Scientist: A proline sits at the start of a helix in this site, its ring offering a small nonpolar surface. It belongs to a plant-specific domain TIGR01589 family protein from the grasses, Poaceae, and the binder is an 87-residue helical minibinder.

Target sequence: MALGDNSNPASYIHTVQHLIERCMTFGMSMEECMEALAKRADVQPVVTSTVWKELEKENKEFFDQYKQWMSEKRSATSNS

Starting binder: SEYEDLVKEINEIFNKLEKYVKENEDENKEEYIEVIKKQKEKLKIEAKDPENRFAIKLLLKIIAQFISGEAGDLSLEELIKIIMKIL

Computed backbone of the complex, before any changes:
């Protein structure tokens, strides 16, 4: 997925959305995704956070389930 | 209309950005002003397509945050790059 082929606004944002979705398959938080996209795709963190928040508004049930899943997974790993 | 409202917001935000750049005394200010003017007109054309309007509103939110000083460590050069990447 090439960020250099951004000939219109929808194309660029669609690319960022795909990158965010990929980060989520790795169980990443918004903040972790912001750091990863900055380092790996040269996406400014403010772009990532703004897209993430709008995705959350449009897909609230999915994001609630995702946050619950992350909370359960992180609690399990913090058990000694 | 939603289109006409968006065009008004594009003009307002980009005109404020142009003013910000003129006052900033950046070595590249003339180049940035030319980019801003060109991208403003391109954005109005892109706004005619409803599928672009979310991305356009997102860009305007980012620019407004930059002007207000709420965009963290974002530099003018980085903002110009964002504008060009989205368009």
């Amino acid at each position: 997925m090439a960020l250099g082929d951004n000939s219109n606004p929808a194309s660029y944002i669609h690319t960022v959305q795909h990158l965010i979705e990929r980060c989520m398959t790795f169980g990443m938080s918004m903040e972790e995704c912001m750091e990863a996209l900055a380092k790996r795709a040269d996406v400014q963190p403010v772009v990532t956070s703004t897209v993430w928040k709008e995705l959350e508004k449009e897909n609230k049930e999915f994001f609630d389930q995702y946050k619950q899943w992350m909370s359960e997974k992180r609690s399990a790993t913090s058990n000694s | 209309s939603e289109y006409e409202d968006l065009v008004k917001e594009i003009n307002e935000i980009f005109n404020k950005l142009e003013k910000y750049v003129k006052e900033n005394e950046d070595e590249n200010k003339e180049e940035y002003i030319e980019v801003i003017k060109k991208q403003k007109e391109k954005l109005k054309i892109e706004a005619k397509d409803p599928e672009n309007r979310f991305a356009i509103k997102l860009l305007l939110k980012i620019i407004a945050q930059f002007i207000s000083g709420e965009a963290g460590d974002l530099s003018l050069e980085e903002l110009i790059k964002i504008i060009m990447k989205i368009l």

How do they meet?

Colleague: All structures and outcomes here are computed, not measured. The proline is the target's P9, and with Y12, I13, V46, V47 and V51 it forms a nonpolar patch, bordered by polar residues such as Q44 and E54. The binder covers it mainly with helices 3 and 4. Each trial is compared with the best design so far, the reference.

Scientist: What does F54W do in the binder's helix 3?

Colleague: The modelled interface improves. Phenylalanine lies against the target's I13 and E54. Tryptophan keeps I13, reaches Q17 and E58, and hydrogen-bonds to E58. Its larger ring and NH donor probably suit this border between nonpolar and polar surface. W54 enters the reference.

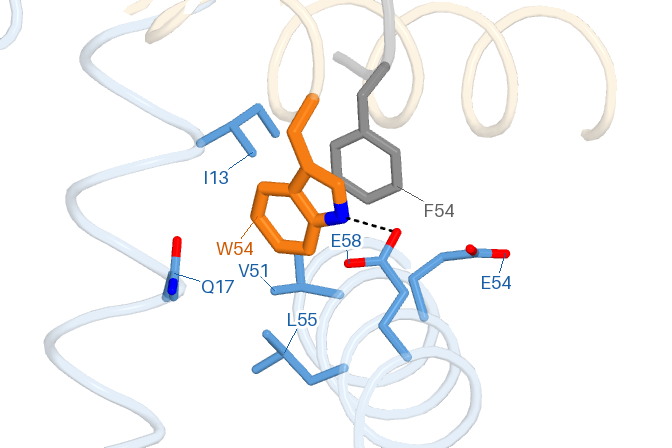
F54W beside target I13, Q17, E54 and E58, with the old side chain gray, the new one orange and target residues blue. These views use one predicted model apiece and draw its polar contacts as dashes; the text counts only contacts that most of the models share.

Scientist: And E51M/K85R?

Colleague: That is a poorer predicted binder. In helix 3, E51 only grazes the target's H14, while methionine makes a backbone hydrogen bond to it. In helix 4, K85 rests on the target's Y12, which arginine hardly reaches. Keeping the charge may not make up for that lost packing, though the substitutions aren't separated.

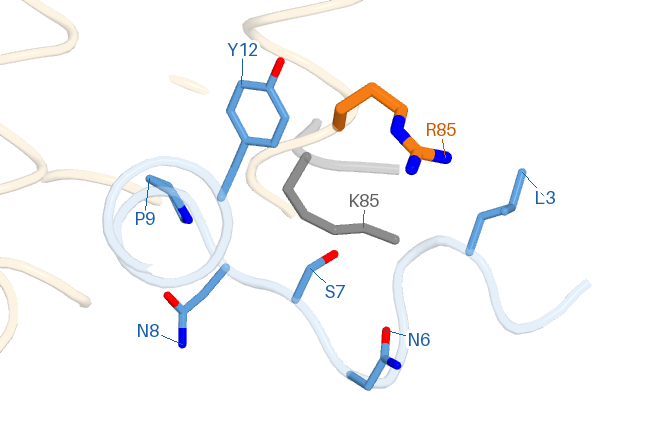
K85R near target N8, P9 and Y12.

Scientist: What about E51K/K85A?

Colleague: It is less likely to bind, by the model, and has no reliable placement on the target. Lysine reverses the charge near the target's H14, and alanine is too short to replace the lysine chain lying on Y12. Either could contribute.

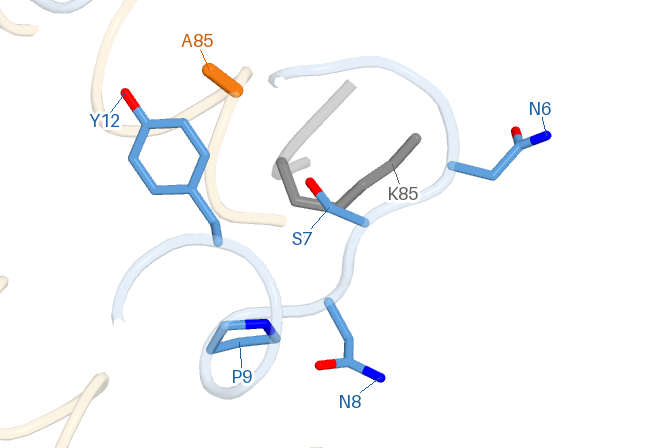
K85A near target P9 and Y12.

Scientist: How does I56L/K85L fare?

Colleague: The modelled interaction gets weaker. The binder's I56, in helix 3, has no lasting target contact in the reference, while K85 has Y12. Leucine is nonpolar like lysine's stem, but shorter and branched. The binding geometry is uncertain, so I can't say where either leucine goes.

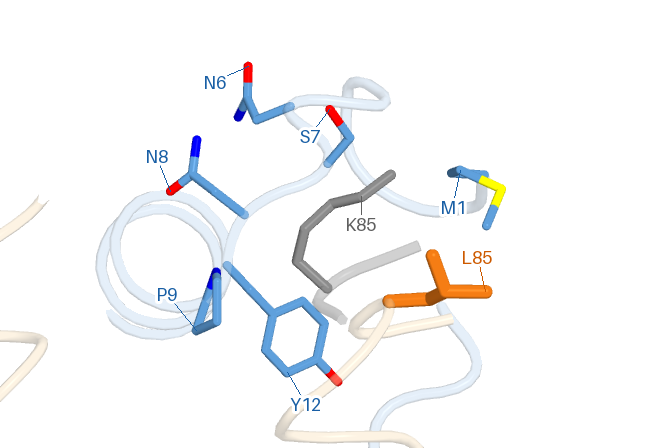
K85L alongside target N8, P9 and Y12.

Scientist: And K61L/K85E?

Colleague: The pair is expected to reduce affinity, and the model can't settle on a pose. K61, in helix 3, forms a salt bridge with the target's E54, though it also sits near the like-charged K57. Leucine cannot make that bridge, and glutamate reverses the charge beside Y12. Each K85 replacement so far accompanies a setback, which suggests lysine fits there, but each comes with a second substitution. The reference still carries only F54W.

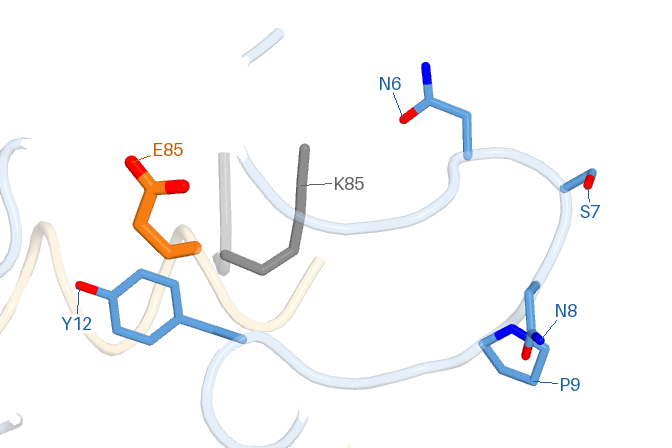
K85E next to target P9 and Y12.

Scientist: What happens with I62Q/M84Q?

Colleague: The modelled interface deteriorates sharply, leaving no dependable pose. I62, in helix 3, sits against the target's V47 and T50, whereas M84 in helix 4 makes no consistent contact. Burying a polar amide against valine is a likely cost, although losing the methionine could also disturb the binder's fold.

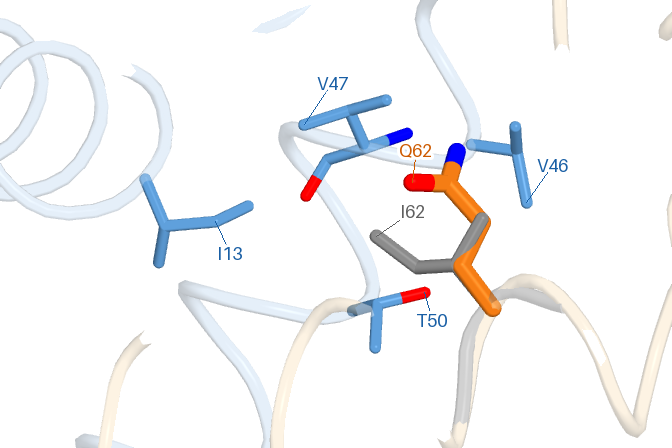
I62Q, with the variant laid onto the earlier design's pose, near target I13, V46, V47 and T50.

Scientist: What does E51K/I82T give?

Colleague: A better predicted binder, so both join the reference. Position 51 trades a glancing touch on the target's H14 for one on A10. In helix 4, threonine only brushes Q44 and V47, where isoleucine fits snugly, and the binder's L74 loses the target's V46. These thinner contacts don't explain the gain. E51K has now appeared in opposite outcomes, so its partner or background matters.

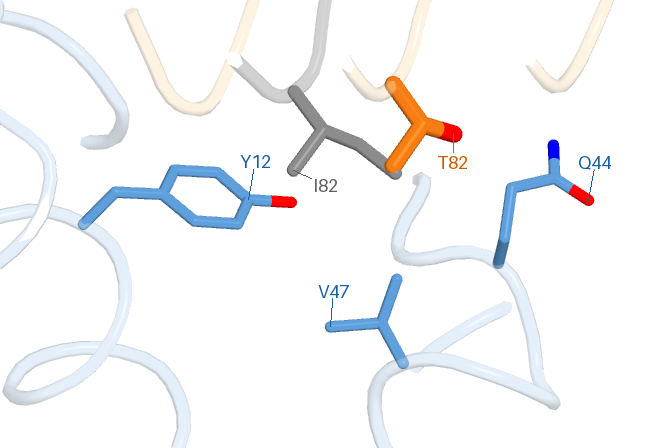
I82T facing target Y12, Q44 and V47.

Scientist: And I80M on its own?

Colleague: It is far less likely to bind, by the model. Neither side chain at this helix 4 position holds a target contact. Elsewhere, the binder's L74 regains the target's V46, but its N52 loses a hydrogen bond to the backbone of A10. Perhaps flexible methionine supports the helices differently from branched isoleucine, making the effect indirect.

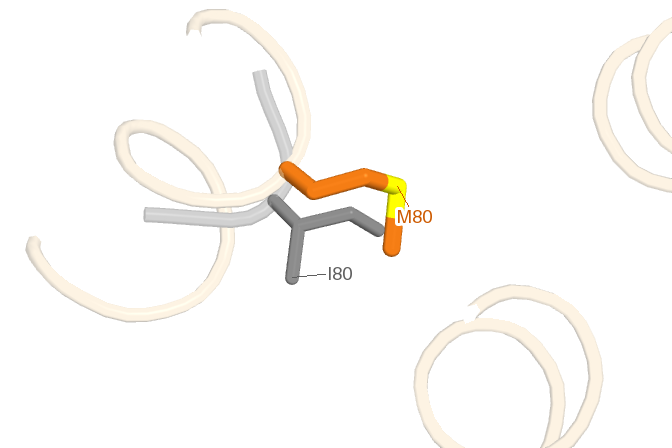
I80M, with no target residue close enough to be drawn.

Scientist: What about Q65L/T82I?

Colleague: Predicted binding is essentially unchanged, and the reference stays. At 65, in helix 3, leucine skims the target's V46 and T50 just as glutamine does. Isoleucine at 82 restores packing against Q44 and V47. The binder's W54 gains H14 and its I86 gains I13, but its A55 and I56 leave P9, and the bond from N52 to A10 goes. Gains and losses may cancel.

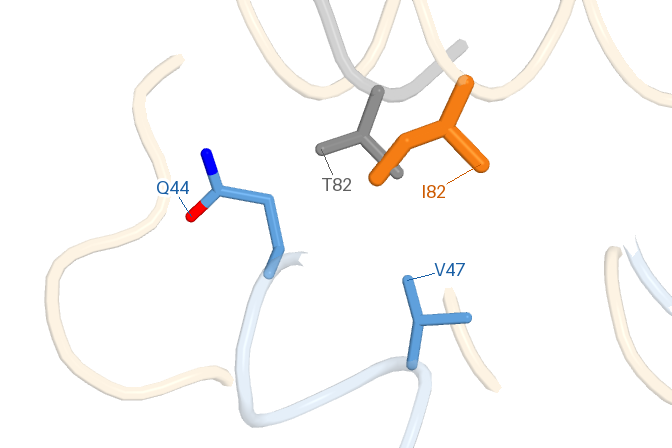
T82I beside target Q44 and V47.

Scientist: How does N52F do?

Colleague: The modelled interaction gets much weaker, with no trustworthy pose. The binder's N52, in helix 3, nestles against the target's P9 and hydrogen-bonds to the backbone of A10. Backbone NH groups at the start of a helix lack their usual partners, so a small amide suits the spot. Phenylalanine cannot make that bond and may be too bulky.

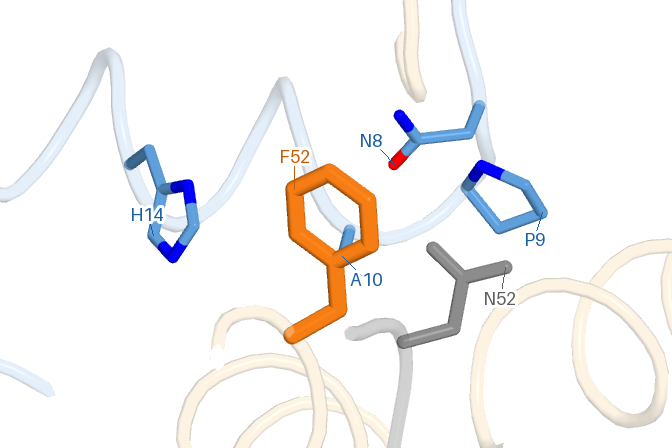
N52F near target N8, P9, A10 and H14.

Scientist: And I56K/L74K?

Colleague: That is expected to reduce affinity greatly, and the binder's placement becomes uncertain. In this reference, I56 leans on the target's P9, and L74, in the loop before helix 4, on Q44. Putting charges in place of both nonpolar side chains probably costs packing, but I can't divide the blame.

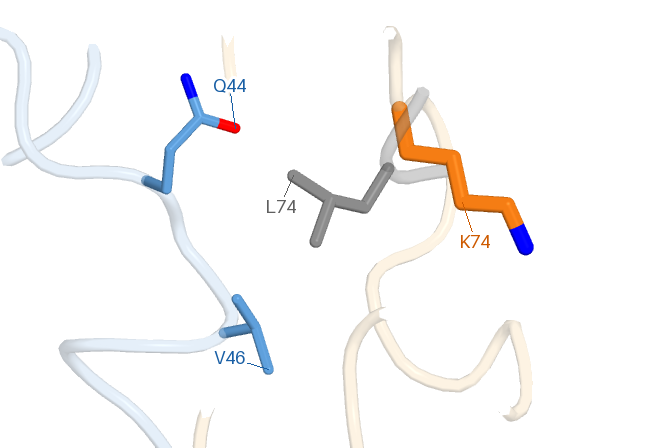
L74K near target Q44 and V46.

Scientist: What comes of L58V/L76A?

Colleague: The modelled interface improves, and both are carried forward. In helix 3, leucine contacts the target's T50 and E54, while valine meets I13, V51 and E54. Position 76, in helix 4, stays out of steady contact. The pose shifts: the binder's L43 reaches P9, and its A55 reaches A10 and H14, while its E46 and N52 leave P9 and N52 loses the bond to A10. The smaller valine may let the helix settle differently, although L76A could contribute.

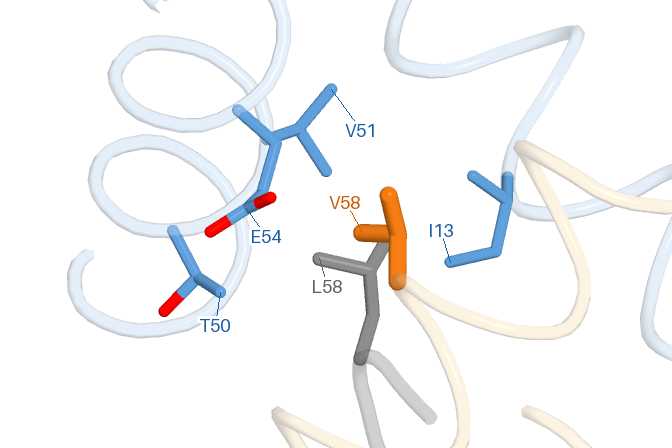
L58V among target I13, T50, V51 and E54.

Scientist: What about W54R/V58L?

Colleague: It is a much poorer predicted binder. The binder's W54 now lies across the target's E54, L55 and E58. Arginine makes a salt bridge with E58 and a hydrogen bond to Q17, but gives up the other packing. Leucine at 58 loses the target's V51, while the binder's A71 picks up V46. The new polar bonds apparently can't replace the combined fit of tryptophan and valine.

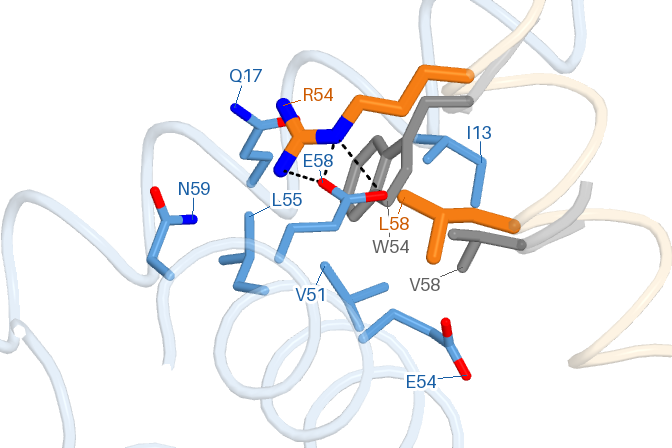
W54R/V58L near target I13, Q17, V51, E54, L55 and E58.

Scientist: And L43E/A55L?

Colleague: This pair is expected to enhance affinity and enters the reference. In helix 2, glutamate keeps only a faint touch on the target's P9, where leucine packs. At binder position 55, in helix 3, leucine keeps the target's A10 and I13 but loses H14. The binder's I62, Q65 and F66 gain packing on I13, V46 and Q44, respectively. Meanwhile K61 loses its salt bridge, Q65 a hydrogen bond to T50, and T82 its contact with Q44. Closer packing along helix 3 may outweigh those losses, but neither substitution can be credited alone.

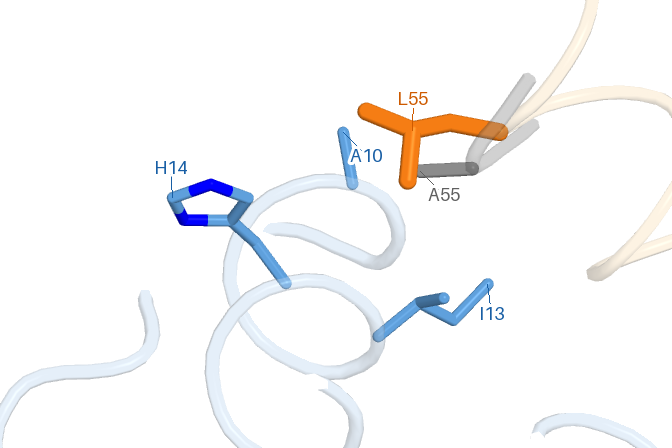
A55L facing target A10, I13 and H14.

Scientist: What does A71W do?

Colleague: The modelled interaction gets weaker. Alanine in this binder loop scarcely meets the target's V46. Tryptophan packs against it, and the binder's T82 recovers Q44. The added contacts don't account for the result, though the large ring might strain the loop.

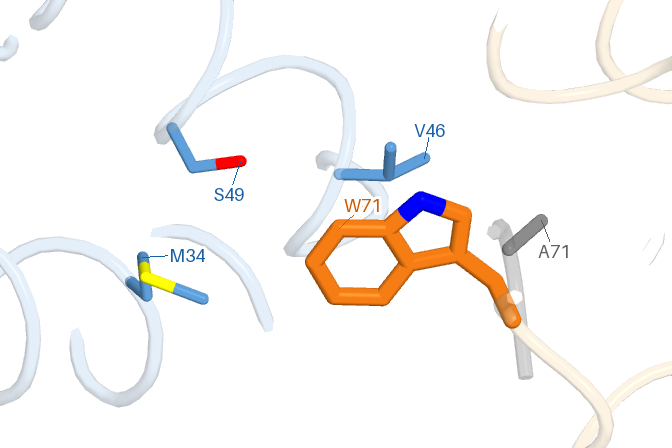
A71W near target M34, V46 and S49.

Scientist: How about Q65H/I86T?

Colleague: The modelled interface deteriorates markedly. Histidine at 65 keeps glutamine's contact with the target's V46. At the end of helix 4, I86 spans the target's P9 and Y12, whereas threonine holds only Y12, and the binder's L87 takes up P9. A smaller, more polar residue on that nonpolar patch is the likelier cause, though it isn't isolated.

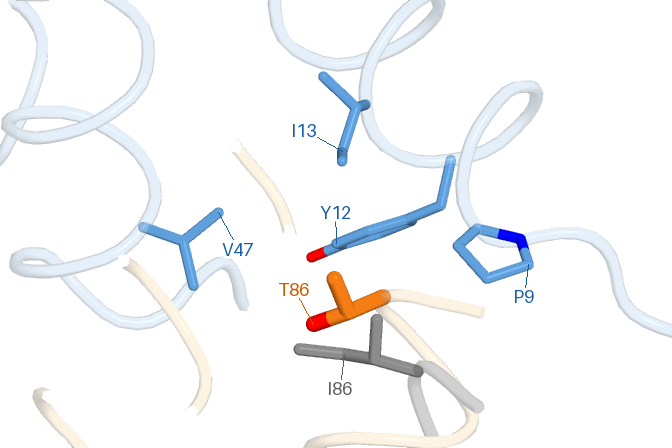
I86T beside target P9, Y12, I13 and V47.

Scientist: And L55A/Q65A?

Colleague: The design is more likely to bind, by the model, and becomes the reference. Back at alanine, binder position 55 keeps the target's A10 and releases I13. Alanine at 65 only grazes V46 and T50, where glutamine packs on V46. The binder's W54 gains I13 and H14, so the smaller side chains may give it room to settle. The reversal also cautions against crediting the earlier gain to leucine at 55.

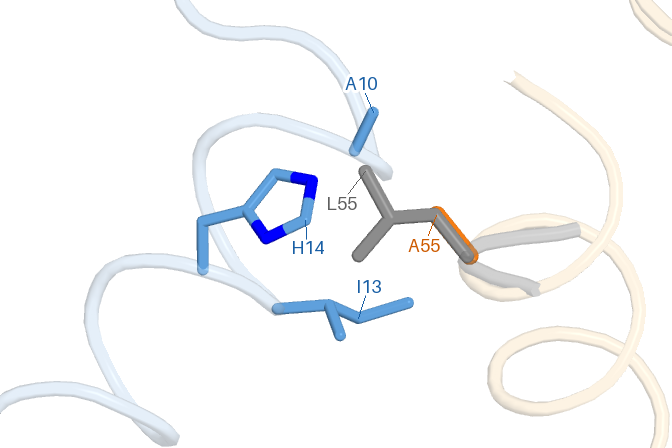
L55A near target A10, I13 and H14.

Scientist: Which design is best overall?

Colleague: This last one, carrying L43E/E51K/F54W/L58V/Q65A/L76A/I82T. It is a far better predicted binder than the start, and its interface is modelled with confidence.

Final binder: SEYEDLVKEINEIFNKLEKYVKENEDENKEEYIEVIKKQKEKEKIEAKDPKNRWAIKVLLKIIAAFISGEAGDLSAEELIKTIMKIL

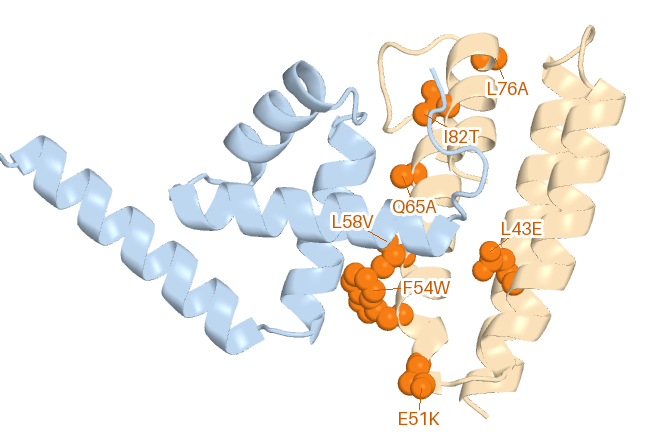
The whole final complex, with the target pale blue, the binder pale orange and side chains that differ from the start as orange spheres.

Scientist: So what does this target want from a binder?

Colleague: The predictions favor a mostly nonpolar helix 3 face with carefully matched sizes. Tryptophan at binder position 54 has the clearest support, covering the target's I13, H14, E54, L55 and E58. Beside it, the best design has small residues: alanine at 55 against A10, and valine at 58 against I13 and V51. Nonpolar side chains carry most of the rest, with the binder's I62 on I13, V47 and T50, F66 on Q44, V46 and V47, L59 on P9, L74 on Q44, and I86 on P9 and Y12.

They also favor keeping the binder's K61 beside the target's E54, and its K85, although the evidence for both comes from paired substitutions. With the same caveat, they argue against arginine at 54 and polar or charged replacements at 56, 62, 74 and 86. Single substitutions warn against bulky aromatics at 52 and 71, and against methionine at 80, even though that position lies off the interface.